Substitutions in a nanobody designed against a Fulvivirga DUF2383 protein

Target, a DUF2383 domain-containing protein from Fulvivirga: MNNKKTKIKQLIKKLKMAEEIYKRASIKVHDRPMTEYFAALANKKNGFIDTLVANSQLGQENVSIGVKDRFRVEMEKIGIEVNSILIRLNEFELMDFCIKREEELVSMYQNVLNEYDDQDFVEKMILDQLVYSKDILIRLNEKKDTYEYKY

Starting nanobody, numbered sequentially along the chain: QVQLVESGGGLVQAGGSLRLSCAASRRLFLGYDLAWFRQAPGKEREFVAKIESGDGSTTYGDSVKGRFTISRDNAEYLVYLQMDSLKPEDTAVYYCAAGNDFGGLNPPSEFDYWGQGTQVTVSS

This is the structural model for those sequences.
Amino acid sequence: MNNKKTKIKQLIKKLKMAEEIYKRASIKVHDRPMTEYFAALANKKNGFIDTLVANSQLGQENVSIGVKDRFRVEMEKIGIEVNSILIRLNEFELMDFCIKREEELVSMYQNVLNEYDDQDFVEKMILDQLVYSKDILIRLNEKKDTYEYKY
Amino acid sequence: QVQLVESGGGLVQAGGSLRLSCAASRRLFLGYDLAWFRQAPGKEREFVAKIESGDGSTTYGDSVKGRFTISRDNAEYLVYLQMDSLKPEDTAVYYCAAGNDFGGLNPPSEFDYWGQGTQVTVSS
Repeated sequence: MNNKKTKIKQLIKKLKMAEEIYKRASIKVHDRPMTEYFAALANKKNGFIDTLVANSQLGQENVSIGVKDRFRVEMEKIGIEVNSILIRLNEFELMDFCIKREEELVSMYQNVLNEYDDQDFVEKMILDQLVYSKDILIRLNEKKDTYEYKY
Repeated sequence: QVQLVESGGGLVQAGGSLRLSCAASRRLFLGYDLAWFRQAPGKEREFVAKIESGDGSTTYGDSVKGRFTISRDNAEYLVYLQMDSLKPEDTAVYYCAAGNDFGGLNPPSEFDYWGQGTQVTVSS
């Protein structure tokens, strides 16, 4: 039980990092379709966090005032950390950074799944989000290839 | 349960064909890339073919390109390896594996789940 809770917390931190990365990527790129794509990804990751919080044991803990304050502060620190990294990257480096972070997220989803039986409701949510992450990787790699040929 | 089960191995004459099957758990089929590896006696495991989850993109080892075809049945969670124009050097234990290799070389270390293997023997 405690290992499930720990892994879900780590996954949520990775998802928040991904959300913040895509938010800042949407501001940093100059191509309108890419701006919209990154903004949509950020919104999707935020929705994934909400889903996990609402439907896991963390949702029960999250209703207390003290837990909400710690969670909010932790999420704000992630945003500051991400911004300090992304400010140094050009658009090509940004694409590679996004791909690498999504690869890490895929691995994290797979690691979390090890804690769940196939019939668990939370397992279904995690697997669905994993499948979405793998689709993101396919699309990001396609877009990165286009960038390389423009230069 | 998390499982990969190979079947379809056997003895075949050089120039013949054989089709291997891998039954995969839903979790492995949907959440991981699925690959075939083979191991001949005294040799290291060799990458044969991979099919990616999602778009179904395929990758082949140089020694089997043009002769082997990987495919899948999404309804039954099955992955196939169609082996044509078989040679004695294709003799090996063939393994189904699940994992992800973002580097593109598909080393065995990037695959966390393995079947028990099925023997393929190609006689001259």

No experiment stands behind the structures or binding outcomes described here; all are computed predictions.

1. The first variant combined L28->A and L30->A in CDR1, D55->G in CDR2 and F102->Y in CDR3. L28 had no lasting contact, L30 grazed target L127 and V131, D55 rested on target I138, and F102 lay against target E103, V106 and L137. The predicted binding outlook was strongly negative. No reliable pose emerged. A hydroxyl at 102 may have suited the largely nonpolar patch poorly, but the three shortened side chains could also have been responsible.

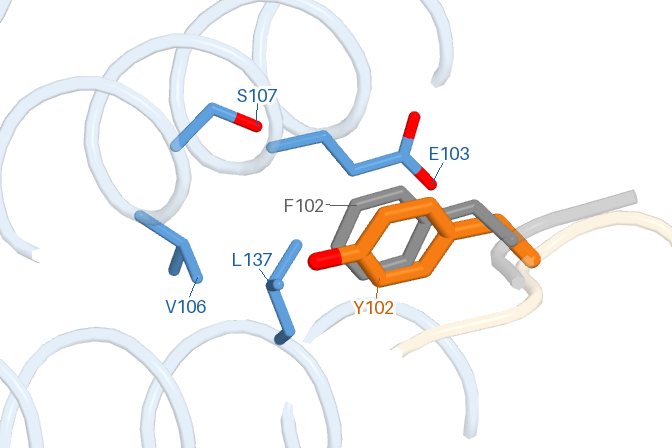
Binder F102->Y beside target E103, V106, S107 and L137, with the old side chain gray, the new one orange and target residues blue. In every panel, a dashed line is a polar contact in that particular model; some don't hold up in repeat predictions, and the text doesn't count them.

2. G103->E and D112->Q changed two CDR3 residues that had no steady hold on the target. Given this pair, the nanobody was predicted to bind better, and the variant became the parent sequence. Binder E103 now brushed target K100, and binder Q112 brushed target Q110. A carboxylate near a lysine may have added some attraction, though such light contacts explain little.

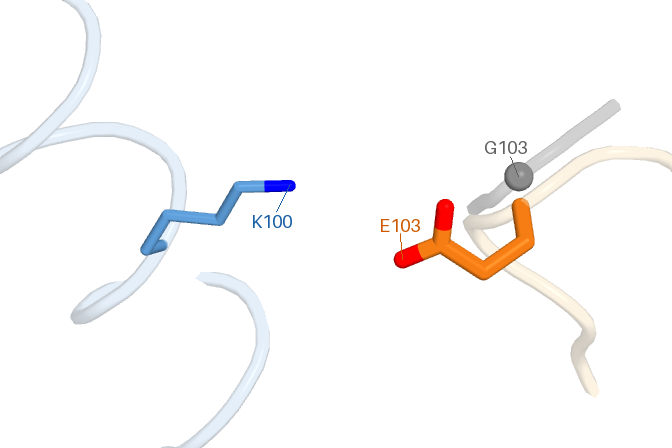
Binder G103->E beside target K100.

3. R27->S and Y32->M both fell in CDR1. R27 had formed salt bridges with target D118 and E123, hydrogen-bonded to the backbone of target L113 and Y116, and pressed against L113 and E123. Y32 had leaned on target Q110. Predicted affinity was severely compromised, and the nanobody could not be placed with confidence. Serine lacks the reach and charge for arginine's network, a plausible cause, although the ring at 32 was lost too.

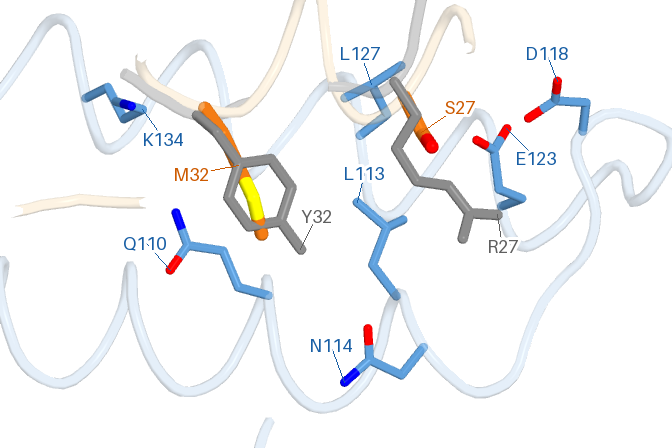
Binder R27->S and Y32->M with target Q110, L113, D118 and E123 among the residues drawn.

4. L30->R in CDR1 came with E52->K in CDR2 and L105->T in CDR3. Of the old residues, only L30 touched the target, at L127. Modelled binding improved, and all three substitutions entered the parent sequence. R30 lay along target L127 and V131 and formed a salt bridge with target D128, while K52 and T105 made no lasting contact. Arginine probably suited this site because its hydrocarbon stem could cover nonpolar residues while its tip reached an acid, though it was not tested alone.

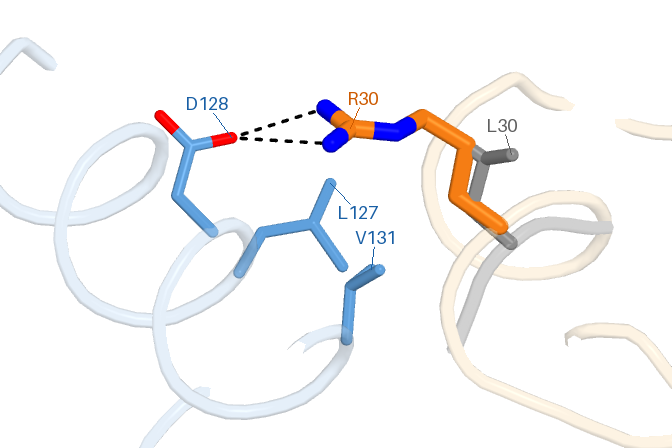
Binder L30->R beside target L127, D128 and V131.

5. R30->E, F102->D and E103->Y replaced the arginine paired with target D128, the ring on target V106 and L137, and the glutamate near target K100. Swapping them in was expected to leave a much weaker binder. With no dependable pose, the reasons are conjectural: E30 would have faced the like charge of target D128, and D102 would have put an acid on a nonpolar patch beside target E103.

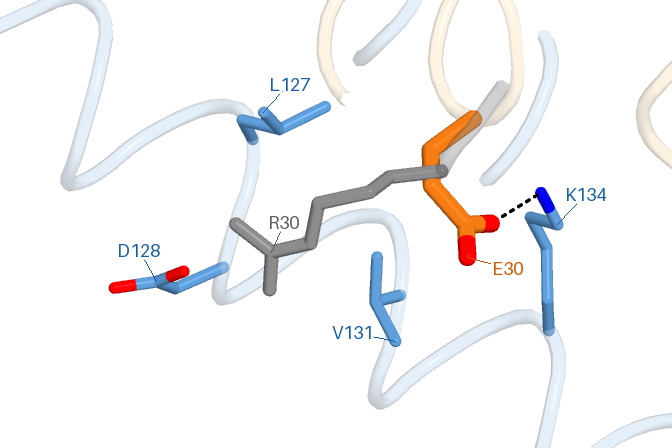
Binder R30->E with target L127, D128, V131 and K134.

6. Y32->K and, in CDR3, Y113->R exchanged two tyrosines for basic residues. Y32 had rested on target Q110, and Y113 had hydrogen-bonded to target N114. The computed outlook was far poorer than for the parent sequence, and the binding mode was uncertain. Lysine offers no flat face to Q110, and its charge may have been unwelcome near target K134.

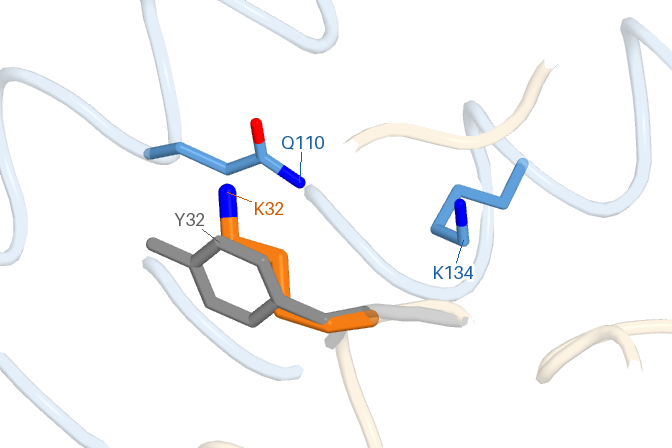
Binder Y32->K, laid onto the parent's pose, with target Q110 and K134.

7. R26->K and Y32->Q in CDR1 accompanied G54->A in CDR2. R26 had formed a salt bridge with target E123, Y32 had met target Q110, and G54 had skimmed target D135 and I138. This variant was predicted to bind far worse. Q32 still touched Q110 and A54 settled against I138, but K26 held no steady contact. The hydrogen bonds from binder N100 and the G31 backbone to Q110 also disappeared, suggesting that the disturbance spread beyond the substituted residues.

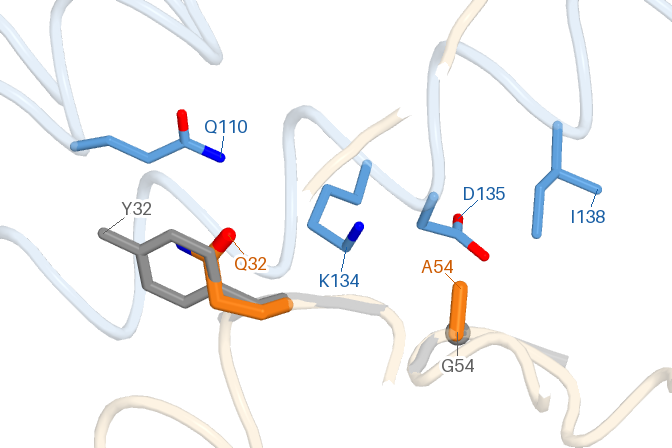
Binder Y32->Q and G54->A with target Q110, K134, D135 and I138.

8. R27->S, Y32->R and D55->G altered the residues that bridged target D118 and E123, covered target Q110 and touched target I138, respectively. Computed affinity fell sharply, and no trustworthy complex was obtained. Loss of the R27 network was again a reasonable explanation, but it could not be separated from the other changes.

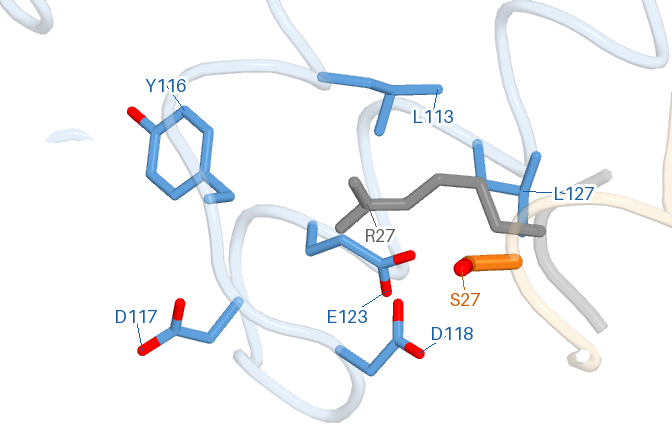
Binder R27->S, laid onto the parent's pose, with target L113, Y116, D117, D118, E123 and L127.

9. Y32->S and F102->H replaced the ring on target Q110 and the ring on target E103, V106 and L137. Predicted binding deteriorated greatly, leaving no clear pose to inspect. Serine is much smaller than tyrosine and histidine is more polar than phenylalanine, so either site may have lost useful packing.

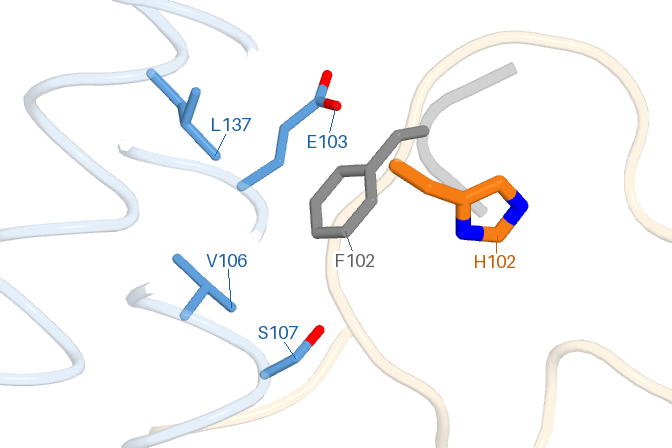
Binder F102->H, laid onto the parent's pose, with target E103, V106, S107 and L137.

10. F29->Y in CDR1 and S53->T in CDR2 were combined with P107->S and F111->Y in CDR3. Only S53 had reached the target, lightly, at K134. The swaps were expected to give a stronger binder, and this became the parent sequence. None of the new residues made steady contact. Binder N100 and Y113 lost their hydrogen bonds to target K134 and N114, respectively, and binder E103 came near the like charge of target E103. These contacts do not explain the gain.

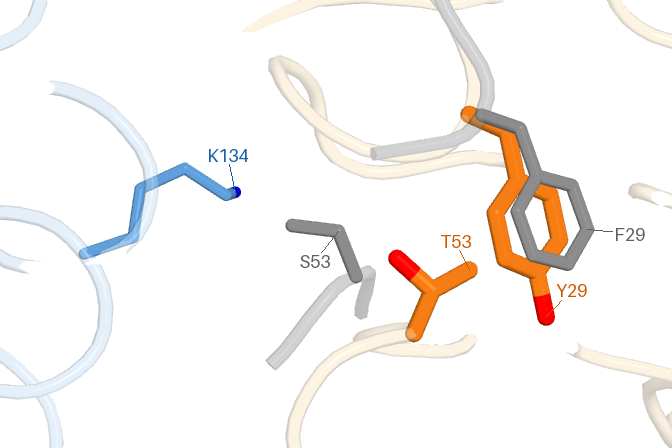
Binder S53->T and F29->Y with target K134.

11. Y32->F and T53->S were joined by G99->Q and E103->S in CDR3. Y32 had lain on target Q110, T53 and G99 had no stable contacts, and binder E103 had sat near target E103. The predicted outlook was strongly unfavorable. F32 still met Q110, S53 grazed target K134, and Q99 and S103 made no lasting contact. The tyrosine hydroxyl or the backbone freedom of G99 may have mattered, but the contacts gave no clear reason.

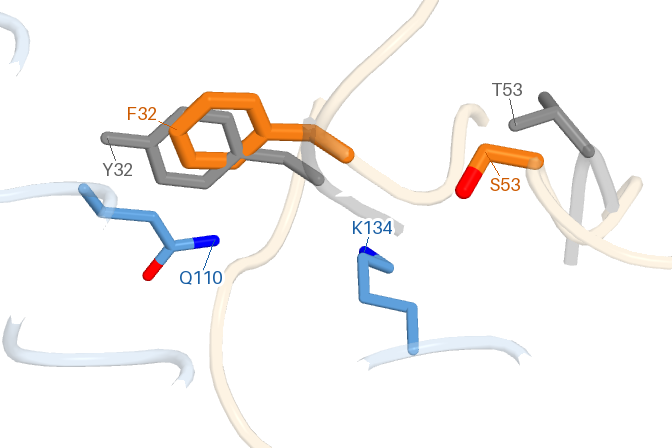
Binder Y32->F and T53->S with target Q110 and K134.

12. Y32->N, D55->A, N100->Y and F102->L spanned all three loops. Y32 had rested on target Q110, to which N100 in CDR3 hydrogen-bonded. D55 had touched target I138 near the like-charged E142, and F102 had covered target E103, V106 and L137. With these changes the nanobody was predicted to bind much worse, and its position was unresolved. Altering two partners of Q110 may have been costly, as may trading the ring at 102 for leucine.

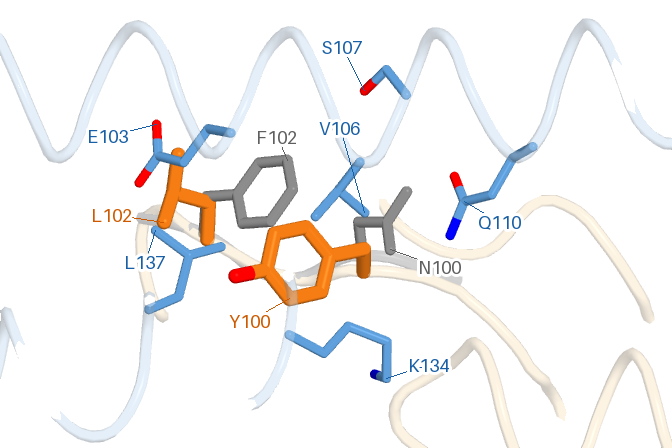
Binder F102->L and N100->Y, laid onto the parent's pose, with target E103, V106, S107, Q110, K134 and L137.

13. D55->A and F102->P changed the residue on target I138 and the ring on target E103, V106 and L137. Modelled affinity was heavily compromised. A55 kept the I138 contact and binder T53 gained one with target K134, but P102 reached only target E103. Uncovering V106 and L137 was the likeliest cause, perhaps compounded by proline's constraint on the loop.

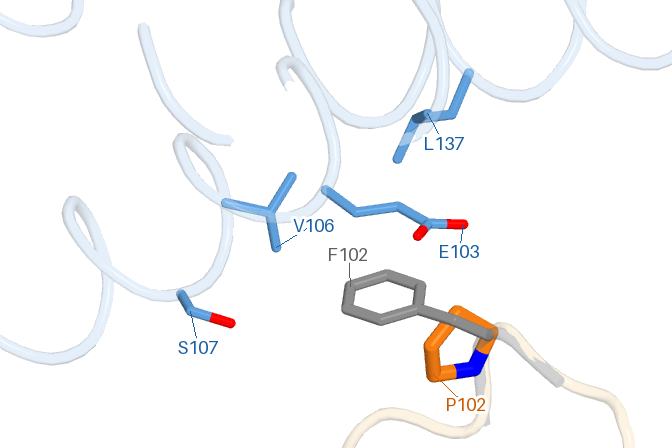
Binder F102->P with target E103, V106, S107 and L137.

14. R26->K, R27->P and Y32->H all lay in CDR1. In the parent sequence, R26 bonded to target E123 and the D118 backbone, R27 held its network with target L113, Y116, D118 and E123, and Y32 met target Q110. Computed binding deteriorated steeply, with no credible pose. Proline can supply none of arginine's salt bridges or side-chain hydrogen bonds, which probably contributed.

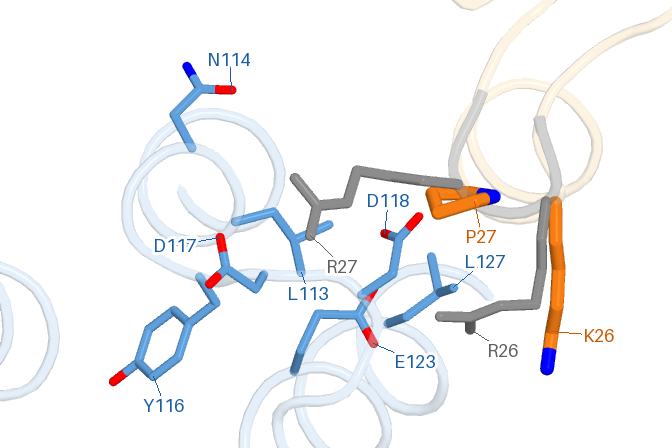
Binder R27->P and R26->K, laid onto the parent's pose, with target residues including L113, Y116, D118 and E123.

15. R27->W, R30->H, Y32->Q and D55->I replaced the arginines paired with target D118, E123 and D128, along with the residues on target Q110 and I138. The result was expected to be a far weaker binder. No pose could be assigned reliably. Tryptophan and a mostly neutral histidine presumably could not stand in for positive charges facing these acids.

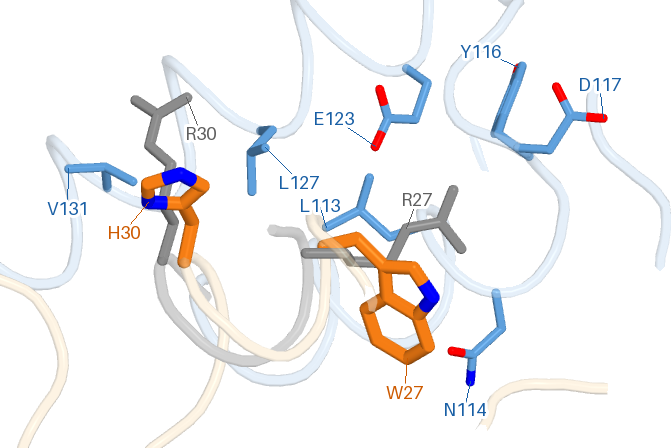
Binder R27->W and R30->H with target residues including L113, Y116, E123, L127 and V131.

The best design was variant 10, which carried F29->Y, L30->R, E52->K, S53->T, G103->E, L105->T, P107->S, F111->Y and D112->Q. It was predicted to bind far better than the starting nanobody, and its interface was modelled with confidence.

Final sequence: QVQLVESGGGLVQAGGSLRLSCAASRRLYRGYDLAWFRQAPGKEREFVAKIKTGDGSTTYGDSVKGRFTISRDNAEYLVYLQMDSLKPEDTAVYYCAAGNDFEGTNSPSEYQYWGQGTQVTVSS

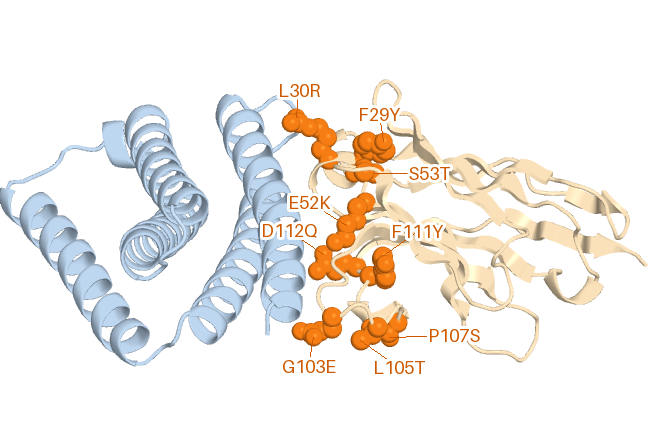
The whole final complex, with the target pale blue, the binder pale orange and side chains that differ from the start as orange spheres.

Against this target, the predictions favored arginines at binder positions 26, 27 and 30, facing target D118, E123 and D128. R27 also held the target backbone, and R30 covered target L127 and V131. They favored tyrosine at 32, which surrounded target Q110 together with binder N100 and the G31 backbone, and phenylalanine at 102 over target V106 and L137. Binder D33 supplied an acid for target K134, while binder D55 rested on target I138, a contact that alanine could also make.

The predictions argued against removing the CDR1 arginines or replacing Y32 or F102, even with similar residues. Every variant that did so fared far worse, although each carried several substitutions, so no individual cost was established. The predicted gains came from keeping those residues in place and changing positions that had little or no contact with the target.